Student: The target is a CheW-like domain-containing protein: MQTAGVPMVLFAAGAYRLALEARFVTGMADTPTAHRRVEASALLFQAPCSAPPVYWLTLSDAQGVWQLGVHQPVTLRSLAASELYPLPPLLLARRIHPALCGIAFEPPESRLLLDASKLWMHTHQGPA

The starting design is a 64-residue minibinder: SKEELKEILKKNKDKFFDYMVENGLLTEEEAEYLKKNFEDFIKYDPDFKEFFEEVAKRFIGLIK

Folding the sequences together gives this model.
Amino acid sequence: MQTAGVPMVLFAAGAYRLALEARFVTGMADTPTAHRRVEASALLFQAPCSAPPVYWLTLSDAQGVWQLGVHQPVTLRSLAASELYPLPPLLLARRIHPALCGIAFEPPESRLLLDASKLWMHTHQGPA
Amino acid sequence: SKEELKEILKKNKDKFFDYMVENGLLTEEEAEYLKKNFEDFIKYDPDFKEFFEEVAKRFIGLIK
Repeated sequence: MQTAGVPMVLFAAGAYRLALEARFVTGMADTPTAHRRVEASALLFQAPCSAPPVYWLTLSDAQGVWQLGVHQPVTLRSLAASELYPLPPLLLARRIHPALCGIAFEPPESRLLLDASKLWMHTHQGPA
Repeated sequence: SKEELKEILKKNKDKFFDYMVENGLLTEEEAEYLKKNFEDFIKYDPDFKEFFEEVAKRFIGLIK
């Protein structure tokens, strides 16, 4: 294999399929340990899933560590850069959540790509 | 052929945007706006045109 890939954590948030660069994930556990934590389905889609998360991904920002609750399947996989499609400005302006930055196509599947740096930025929302 | 591919993509644009709602990228409202103005965006927005052309073949394999 001579093609460089991007290491990704692949996971679900309820019915949605997502990918996040592994370099931003500093830990994975089946039980949460941080007070700063949120389920991916609620954070991204405001659609809480009744099933509990199966893993908690540890991320960090300027405020410290926080955890993202995710659903199965959860895998680590290198995705070829040629399979990753950044969103053009028109779609960036219309996306549901600012952390959604692209699409990965690996037939027969596709996933939404996440920009880790924009995940927690939207915790401060004054109006509901 | 190139003309056949172009027609298939144009015919399937609605399915593409419906899929974007299904996969969580867009609301139904935003998808409808993009469908309605698709021809203009393809003609006058080169970044959107390039994106759609690059992903279209792969998307067709997904929607079967």

How does it sit?

Tutor: Every structure and binding verdict here is computed, not measured. Residues numbered above 64 are the target's; lower ones are the binder's unless I say otherwise. Helix 1 meets Ile103, Ser110 and Leu112, and the following loop lies against Ile96. Helix 2 touches Leu90 and Arg94, while helix 3 covers Tyr85 through Leu91, plus Phe105.

Student: Take alanine in place of Tyr19, phenylalanine in place of Leu25 and valine in place of Leu62. Tyr19 hydrogen-bonds to Ser110, Leu25 nestles among Leu87, Leu100 and Leu112, and Leu62 touches Phe105 and Pro108. Does this mutant retain, exceed or fall short of the starting binding?

Tutor: It falls far short in the prediction, with no reliable placement on the target. The three effects can't be separated.

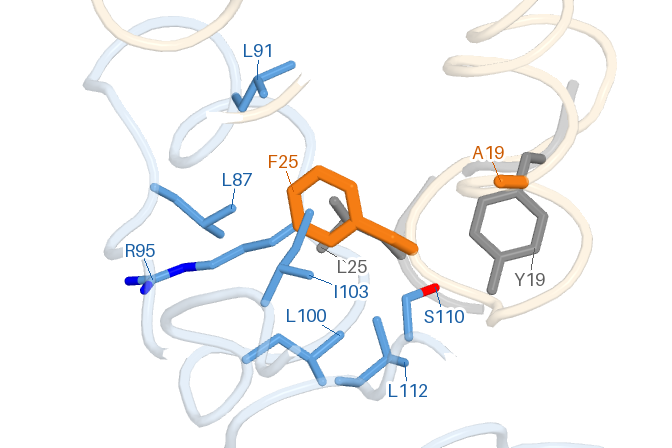
Phenylalanine in place of Leu25 and alanine in place of Tyr19 near Leu87, Ser110 and Leu112, with old side chains gray, new ones orange and target residues blue. Here and below, any dashes link polar atoms that lie close in one sampled model; a bond that most other predictions lack is treated as absent in the text.

Student: Leu26 and Tyr33 contact Arg94; Val55 contacts Tyr85 and Phe105. With lysine in place of Leu26, methionine in place of Tyr33 and alanine in place of Val55, which binds more tightly, mutant or working design?

Tutor: The working design, still our starting sequence, by a wide predicted margin. The mutant's placement is uncertain; lysine might repel Arg94.

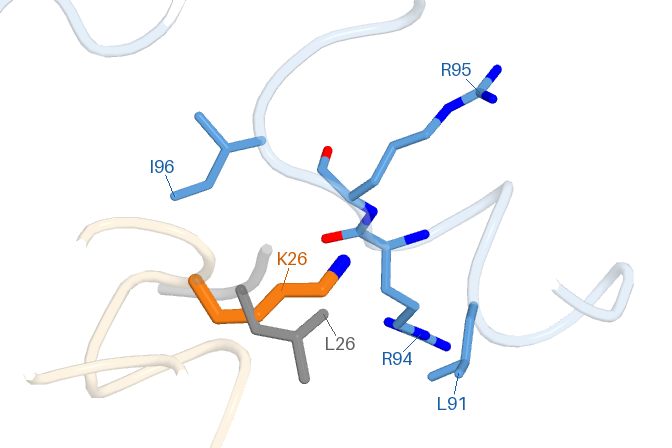
Lysine in place of Leu26, overlaid on the earlier pose near Arg94.

Student: What is the expected effect of just isoleucine in place of Leu26, beside Arg94?

Tutor: Essentially none, so leucine stays. Isoleucine only grazes Arg94, Arg95 and Ile96, suggesting that close packing here matters little.

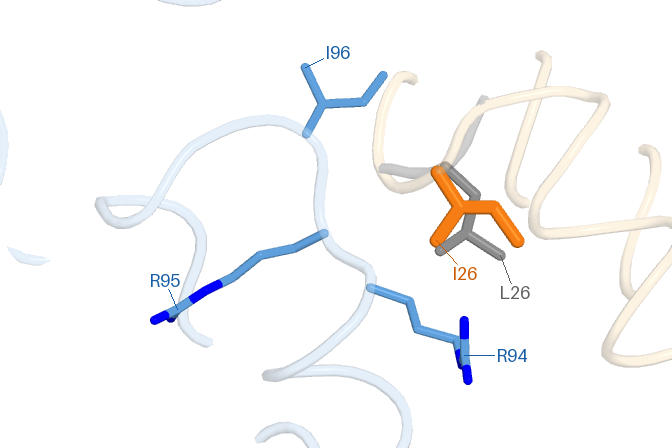
Isoleucine in place of Leu26, with Arg94, Arg95 and Ile96.

Student: What would you expect from methionine in place of Leu26 and tyrosine in place of both Phe51 and Glu54? The originals touch Arg94, the Pro86–Pro88 stretch with Leu91, and Tyr85, respectively.

Tutor: Expect much weaker binding. No dependable structure emerges, so contacts can't explain it.

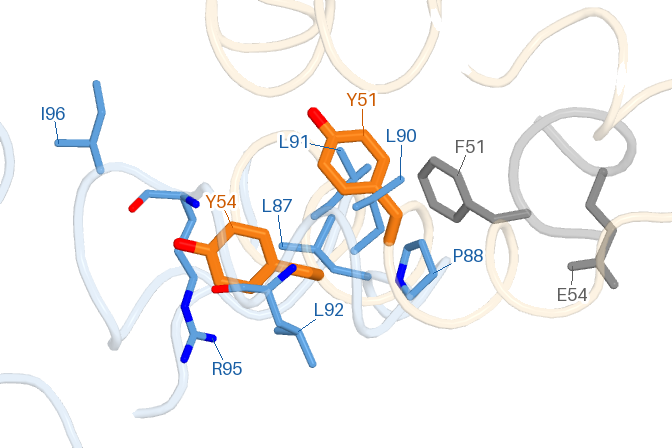
Tyrosine in place of Phe51 and Glu54, overlaid on the earlier pose near Pro88 and Leu91.

Student: Consider tryptophan in place of Gly24, which hardly contacts the target, valine in place of Leu25 in the leucine cluster, and methionine in place of Phe48, on Leu90. Does that raise, lower or preserve binding?

Tutor: It lowers predicted binding sharply. Trp24 reaches the target's Tyr16 and Phe45, and Met48 adds Pro88 and Leu91. But Val25 loses Leu87 and Leu100, and Tyr33 loses its hydrogen bond to Arg94. The additions apparently don't compensate.

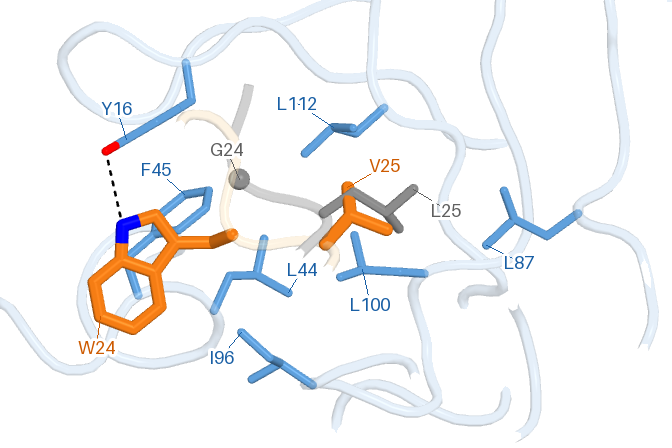
Valine in place of Leu25 and tryptophan in place of Gly24, with the target's Tyr16, Phe45 and Leu112.

Student: Are isoleucine in place of Leu25, aspartate in place of Tyr33, glutamate in place of Leu34 and leucine in place of Glu54 likely to strengthen binding? The originals meet the leucine cluster, Arg94, Leu90 and Tyr85, respectively.

Tutor: No, they are predicted to weaken it greatly, leaving no trustworthy placement. A charge beside hydrophobic Leu90 could contribute.

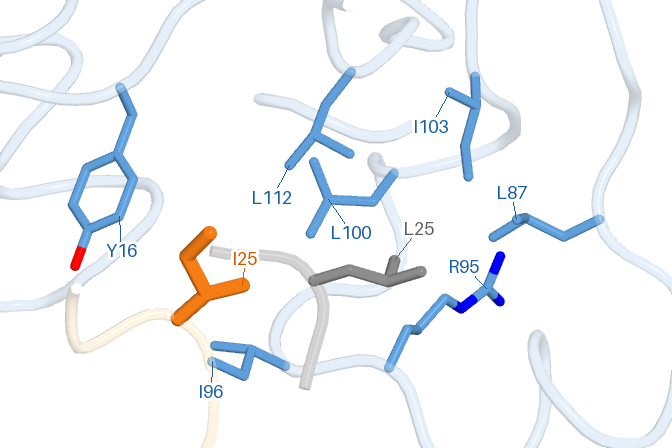
Isoleucine in place of Leu25, overlaid on the earlier pose near Leu87, Leu100 and Leu112.

Student: Does valine in place of Leu25 alone, against those three leucines, match the working design?

Tutor: It falls short in the prediction. Valine keeps the backbone hydrogen bond to Ile96 but loses Leu100, and the Tyr33–Arg94 hydrogen bond goes too. It is probably too short to fill the site.

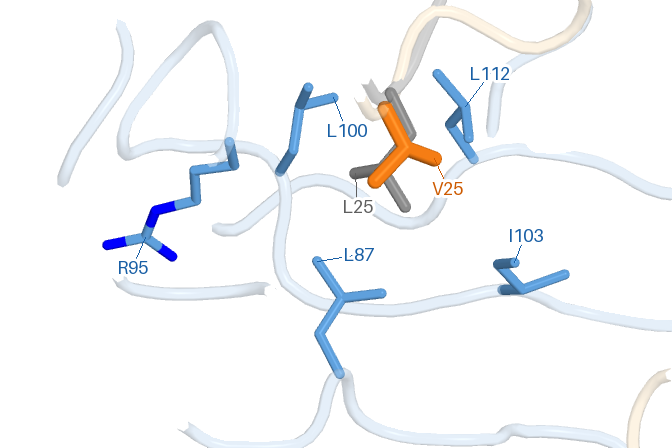
Valine in place of Leu25, with Leu87, Leu100 and Leu112.

Student: With glutamine in place of Leu25, in that same cluster, which design binds more tightly?

Tutor: The working design, by far, as modelled. The mutant finds no convincing position, probably because a polar amide suits this greasy patch poorly.

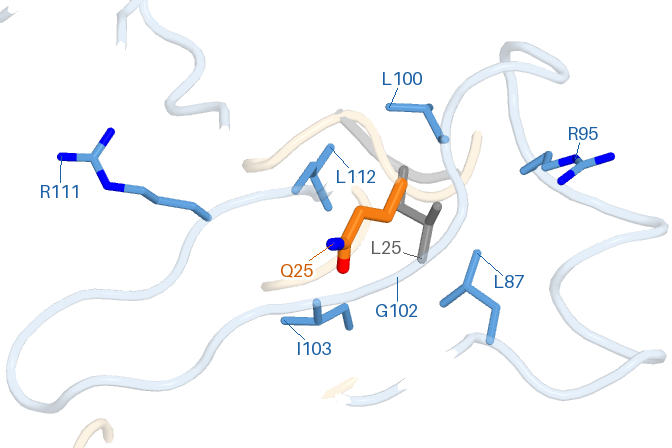
Glutamine in place of Leu25, overlaid on the earlier pose near Leu87, Leu100 and Leu112.

Student: Arg58 pairs with Glu83 and contacts Tyr85 and Phe105. What is the expected effect of glycine in place of Arg58, with phenylalanine in place of Tyr33 by Arg94, glutamate in place of Phe48 by Leu90, and proline in place of Leu62 by Phe105?

Tutor: Binding is expected to diminish greatly, and the placement is unreliable. Glycine and proline may destabilize helix 3, though any of the four could contribute.

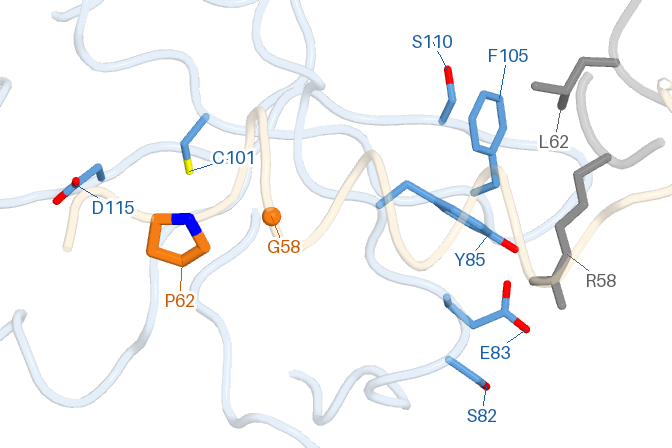
Glycine in place of Arg58 and proline in place of Leu62, overlaid on the earlier pose near Glu83, Tyr85 and Phe105.

Student: What would you expect from tryptophan in place of Phe51, which rests against Pro86, Leu87, Pro88 and Leu91?

Tutor: Expect stronger binding; this becomes the working design. Tryptophan keeps Pro88 and Leu91, reaches Ile103 and hydrogen-bonds to the Pro86 backbone, although Asp47 leaves Pro89. The indole NH, a donor phenylalanine lacks, plausibly explains the gain.

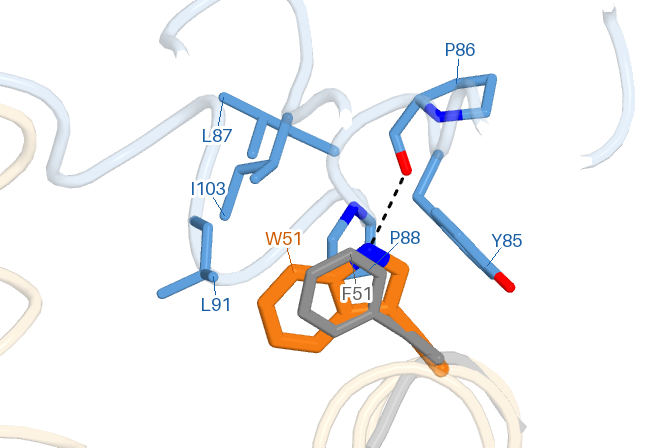
Tryptophan in place of Phe51, with Pro86, Pro88, Leu91 and Ile103.

Student: Consider asparagine in place of Thr27, glutamine in place of Glu54, lysine in place of Arg58 and methionine in place of Leu62. Their current partners include Ile96, Tyr85, Glu83 and Phe105, respectively. Does binding rise, fall or hold?

Tutor: Predicted binding rises, and all four carry forward. Those partners remain, with lysine preserving the salt bridge. Met62 adds Ser110, while Leu26 and Phe48 gain Leu91. Broader packing may help, but no single mutation can take credit.

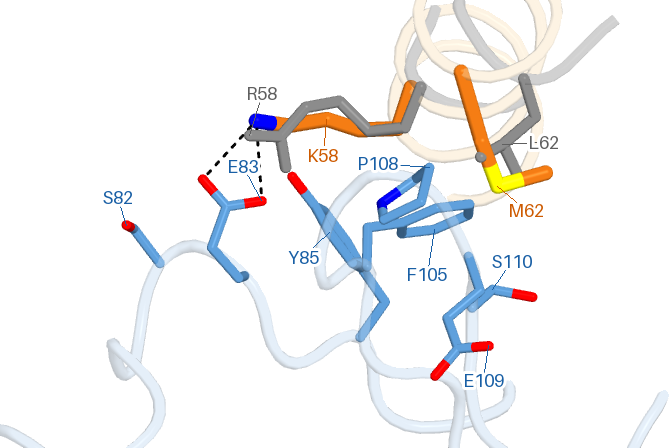
Methionine in place of Leu62 and lysine in place of Arg58, with Glu83, Phe105 and Ser110.

Student: Met20 touches Ile103, Asn23 touches Leu112, and Ala56 has no lasting contact. Are leucine in place of Met20, glutamine in place of Asn23 and glycine in place of Ala56 likely to strengthen binding?

Tutor: Yes, according to the prediction, so all three join the working design. Gln23 keeps Leu112, Leu20 merely brushes Ile103, and Gly56 gains no partner. The contacts don't explain the improvement.

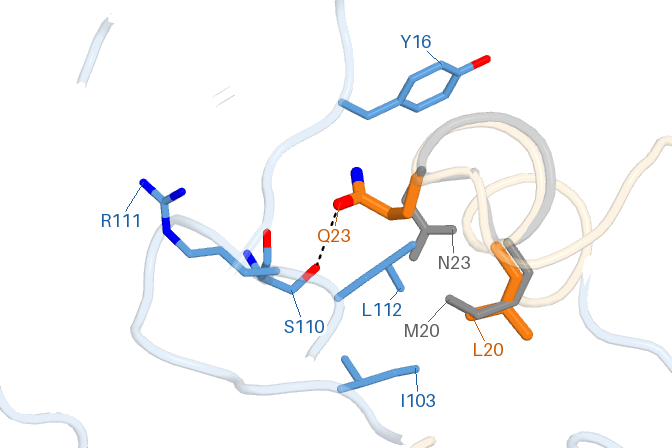
Glutamine in place of Asn23 and leucine in place of Met20, with Ile103 and Leu112.

Student: Now take phenylalanine in place of Gln23, histidine in place of Leu26, serine in place of Tyr33 and glutamate in place of Asp47. Together the originals touch Leu112, Leu91, Arg94 and, once again, Pro89. Does this exceed, retain or fall short of the working design's binding?

Tutor: It falls far short, as computed. Phe23 gains contacts and Glu47 keeps Pro89, but His26 only skims Arg94, Ser33 disengages, and Leu34 shifts off Leu90. Reduced packing there may be responsible.

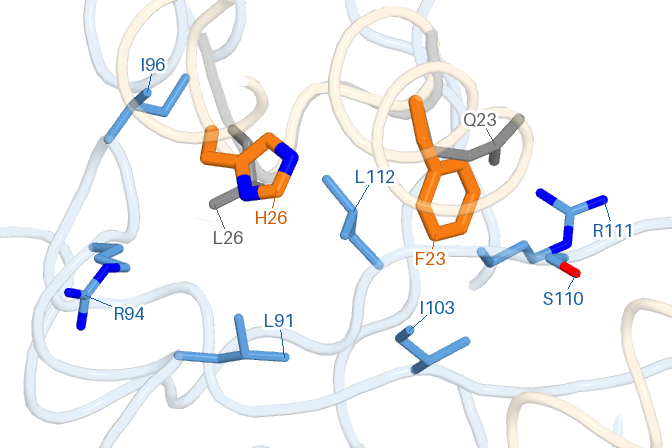
Phenylalanine in place of Gln23 and histidine in place of Leu26, with Arg94, Ile103 and Leu112.

Student: With aspartate in place of Gly61, which has no stable target contact, which design binds more tightly?

Tutor: Neither; the predictions look equivalent, so glycine stays. Aspartate finds no partner either, and Met62 loses Phe105 without evident cost.

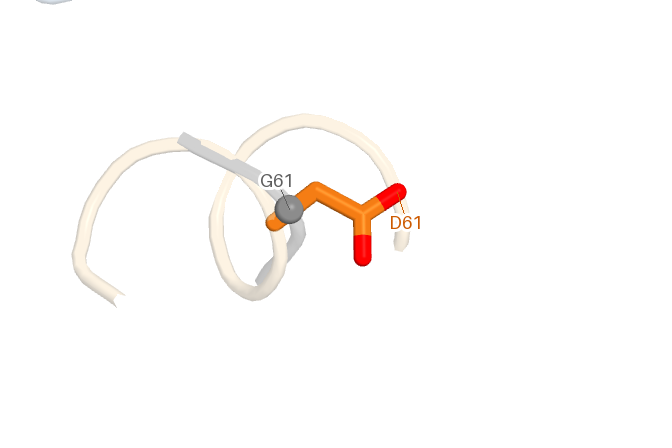
Aspartate in place of Gly61, with no target residue near enough to draw.

Student: What is the expected effect of asparagine in place of Tyr19, tryptophan in place of Phe41, serine in place of Asp45 and proline in place of Asp47? Tyr19 bonds to Ser110, Phe41 touches Leu90, Asp45 grazes it, and Asp47 meets Pro89.

Tutor: Binding is expected to diminish greatly. The binder sits differently: Trp41 meets Pro88 and Pro89, while the other three make little or no contact. That rearrangement obscures individual causes.

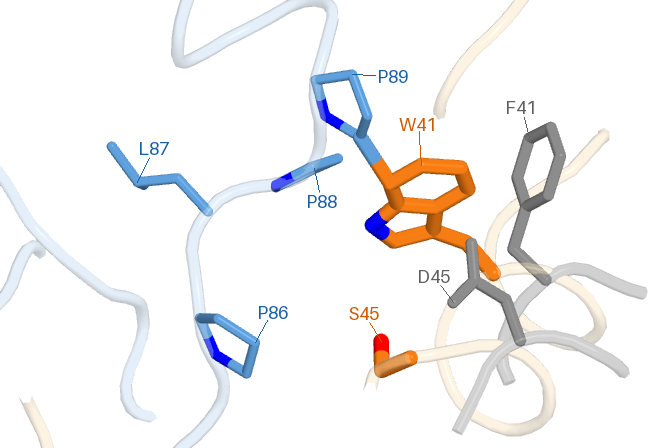
Tryptophan in place of Phe41 and serine in place of Asp45 near Pro86, Pro88 and Pro89, with the old binder overlaid on the new pose.

Student: What would you expect from isoleucine in place of Leu26, aspartate in place of Glu29 and serine in place of Glu30? Leu26 touches Leu91 and Arg94, Glu29 has no regular partner, and Glu30 forms a salt bridge with Arg94.

Tutor: Expect roughly unchanged binding, so none is kept. Ile26 still touches Arg94, and Ser30 hydrogen-bonds to it, perhaps offsetting the lost salt bridge.

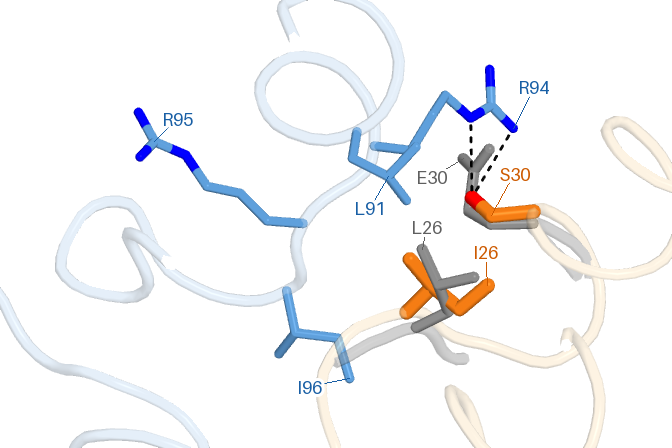
Isoleucine in place of Leu26 and serine in place of Glu30, with Leu91 and Arg94.

Student: Consider glutamate in place of Lys2, outside the interface, tryptophan in place of Tyr19, bonded to Ser110, and phenylalanine in place of Trp51, bonded to Pro86. Does that raise, lower or preserve binding?

Tutor: It preserves predicted binding, and the working design stands. Phe51 resumes its original packing without the hydrogen bond, and Leu26 and Phe48 lose Leu91. Trp19 now lies against Ile103 and Phe105, which may compensate.

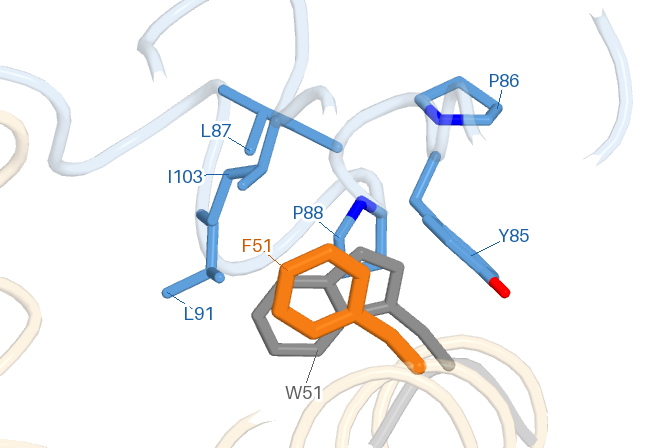
Phenylalanine in place of Trp51, with Pro86, Leu87, Pro88 and Leu91.

Student: Which design is best overall?

Tutor: The one carrying Leu20, Gln23, Asn27, Trp51, Gln54, Gly56, Lys58 and Met62, predicted to bind far better than the start, with a confidently modelled interface: SKEELKEILKKNKDKFFDYLVEQGLLNEEEAEYLKKNFEDFIKYDPDFKEWFEQVGKKFIGMIK

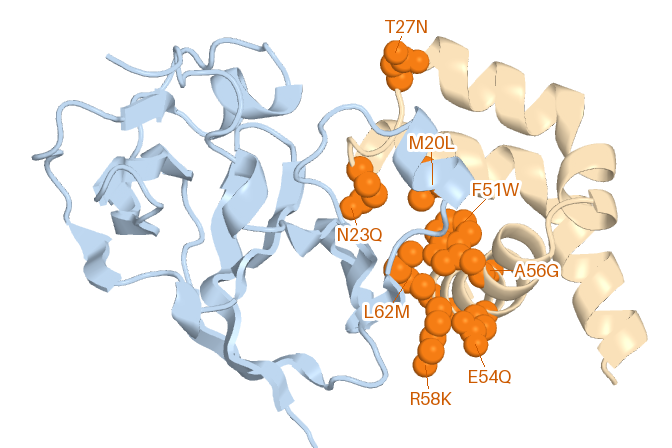
The final complex, with the target pale blue, the binder pale orange and side chains that differ from the start as orange spheres.

Student: So what does this target want from a binder?

Tutor: The predictions favor hydrophobic packing supported by a few polar bonds. The clearest preferences are leucine at binder position 25, spanning Leu87, Leu100 and Leu112, and tryptophan at 51, packing while bonding to the Pro86 backbone.

Evidence elsewhere comes mostly from combined mutations. It favors hydrophobic residues at 34, 41 and 48 around Leu90, a large aromatic at 19, Tyr33 and a hydrogen-bond acceptor at 30 beside Arg94, a positive charge at 58 for Glu83, and nonpolar side chains at 55 and 62 against Phe105. Avoid shortening Leu25 or making it polar, and be wary of charges against Leu90 or prolines in helix 3.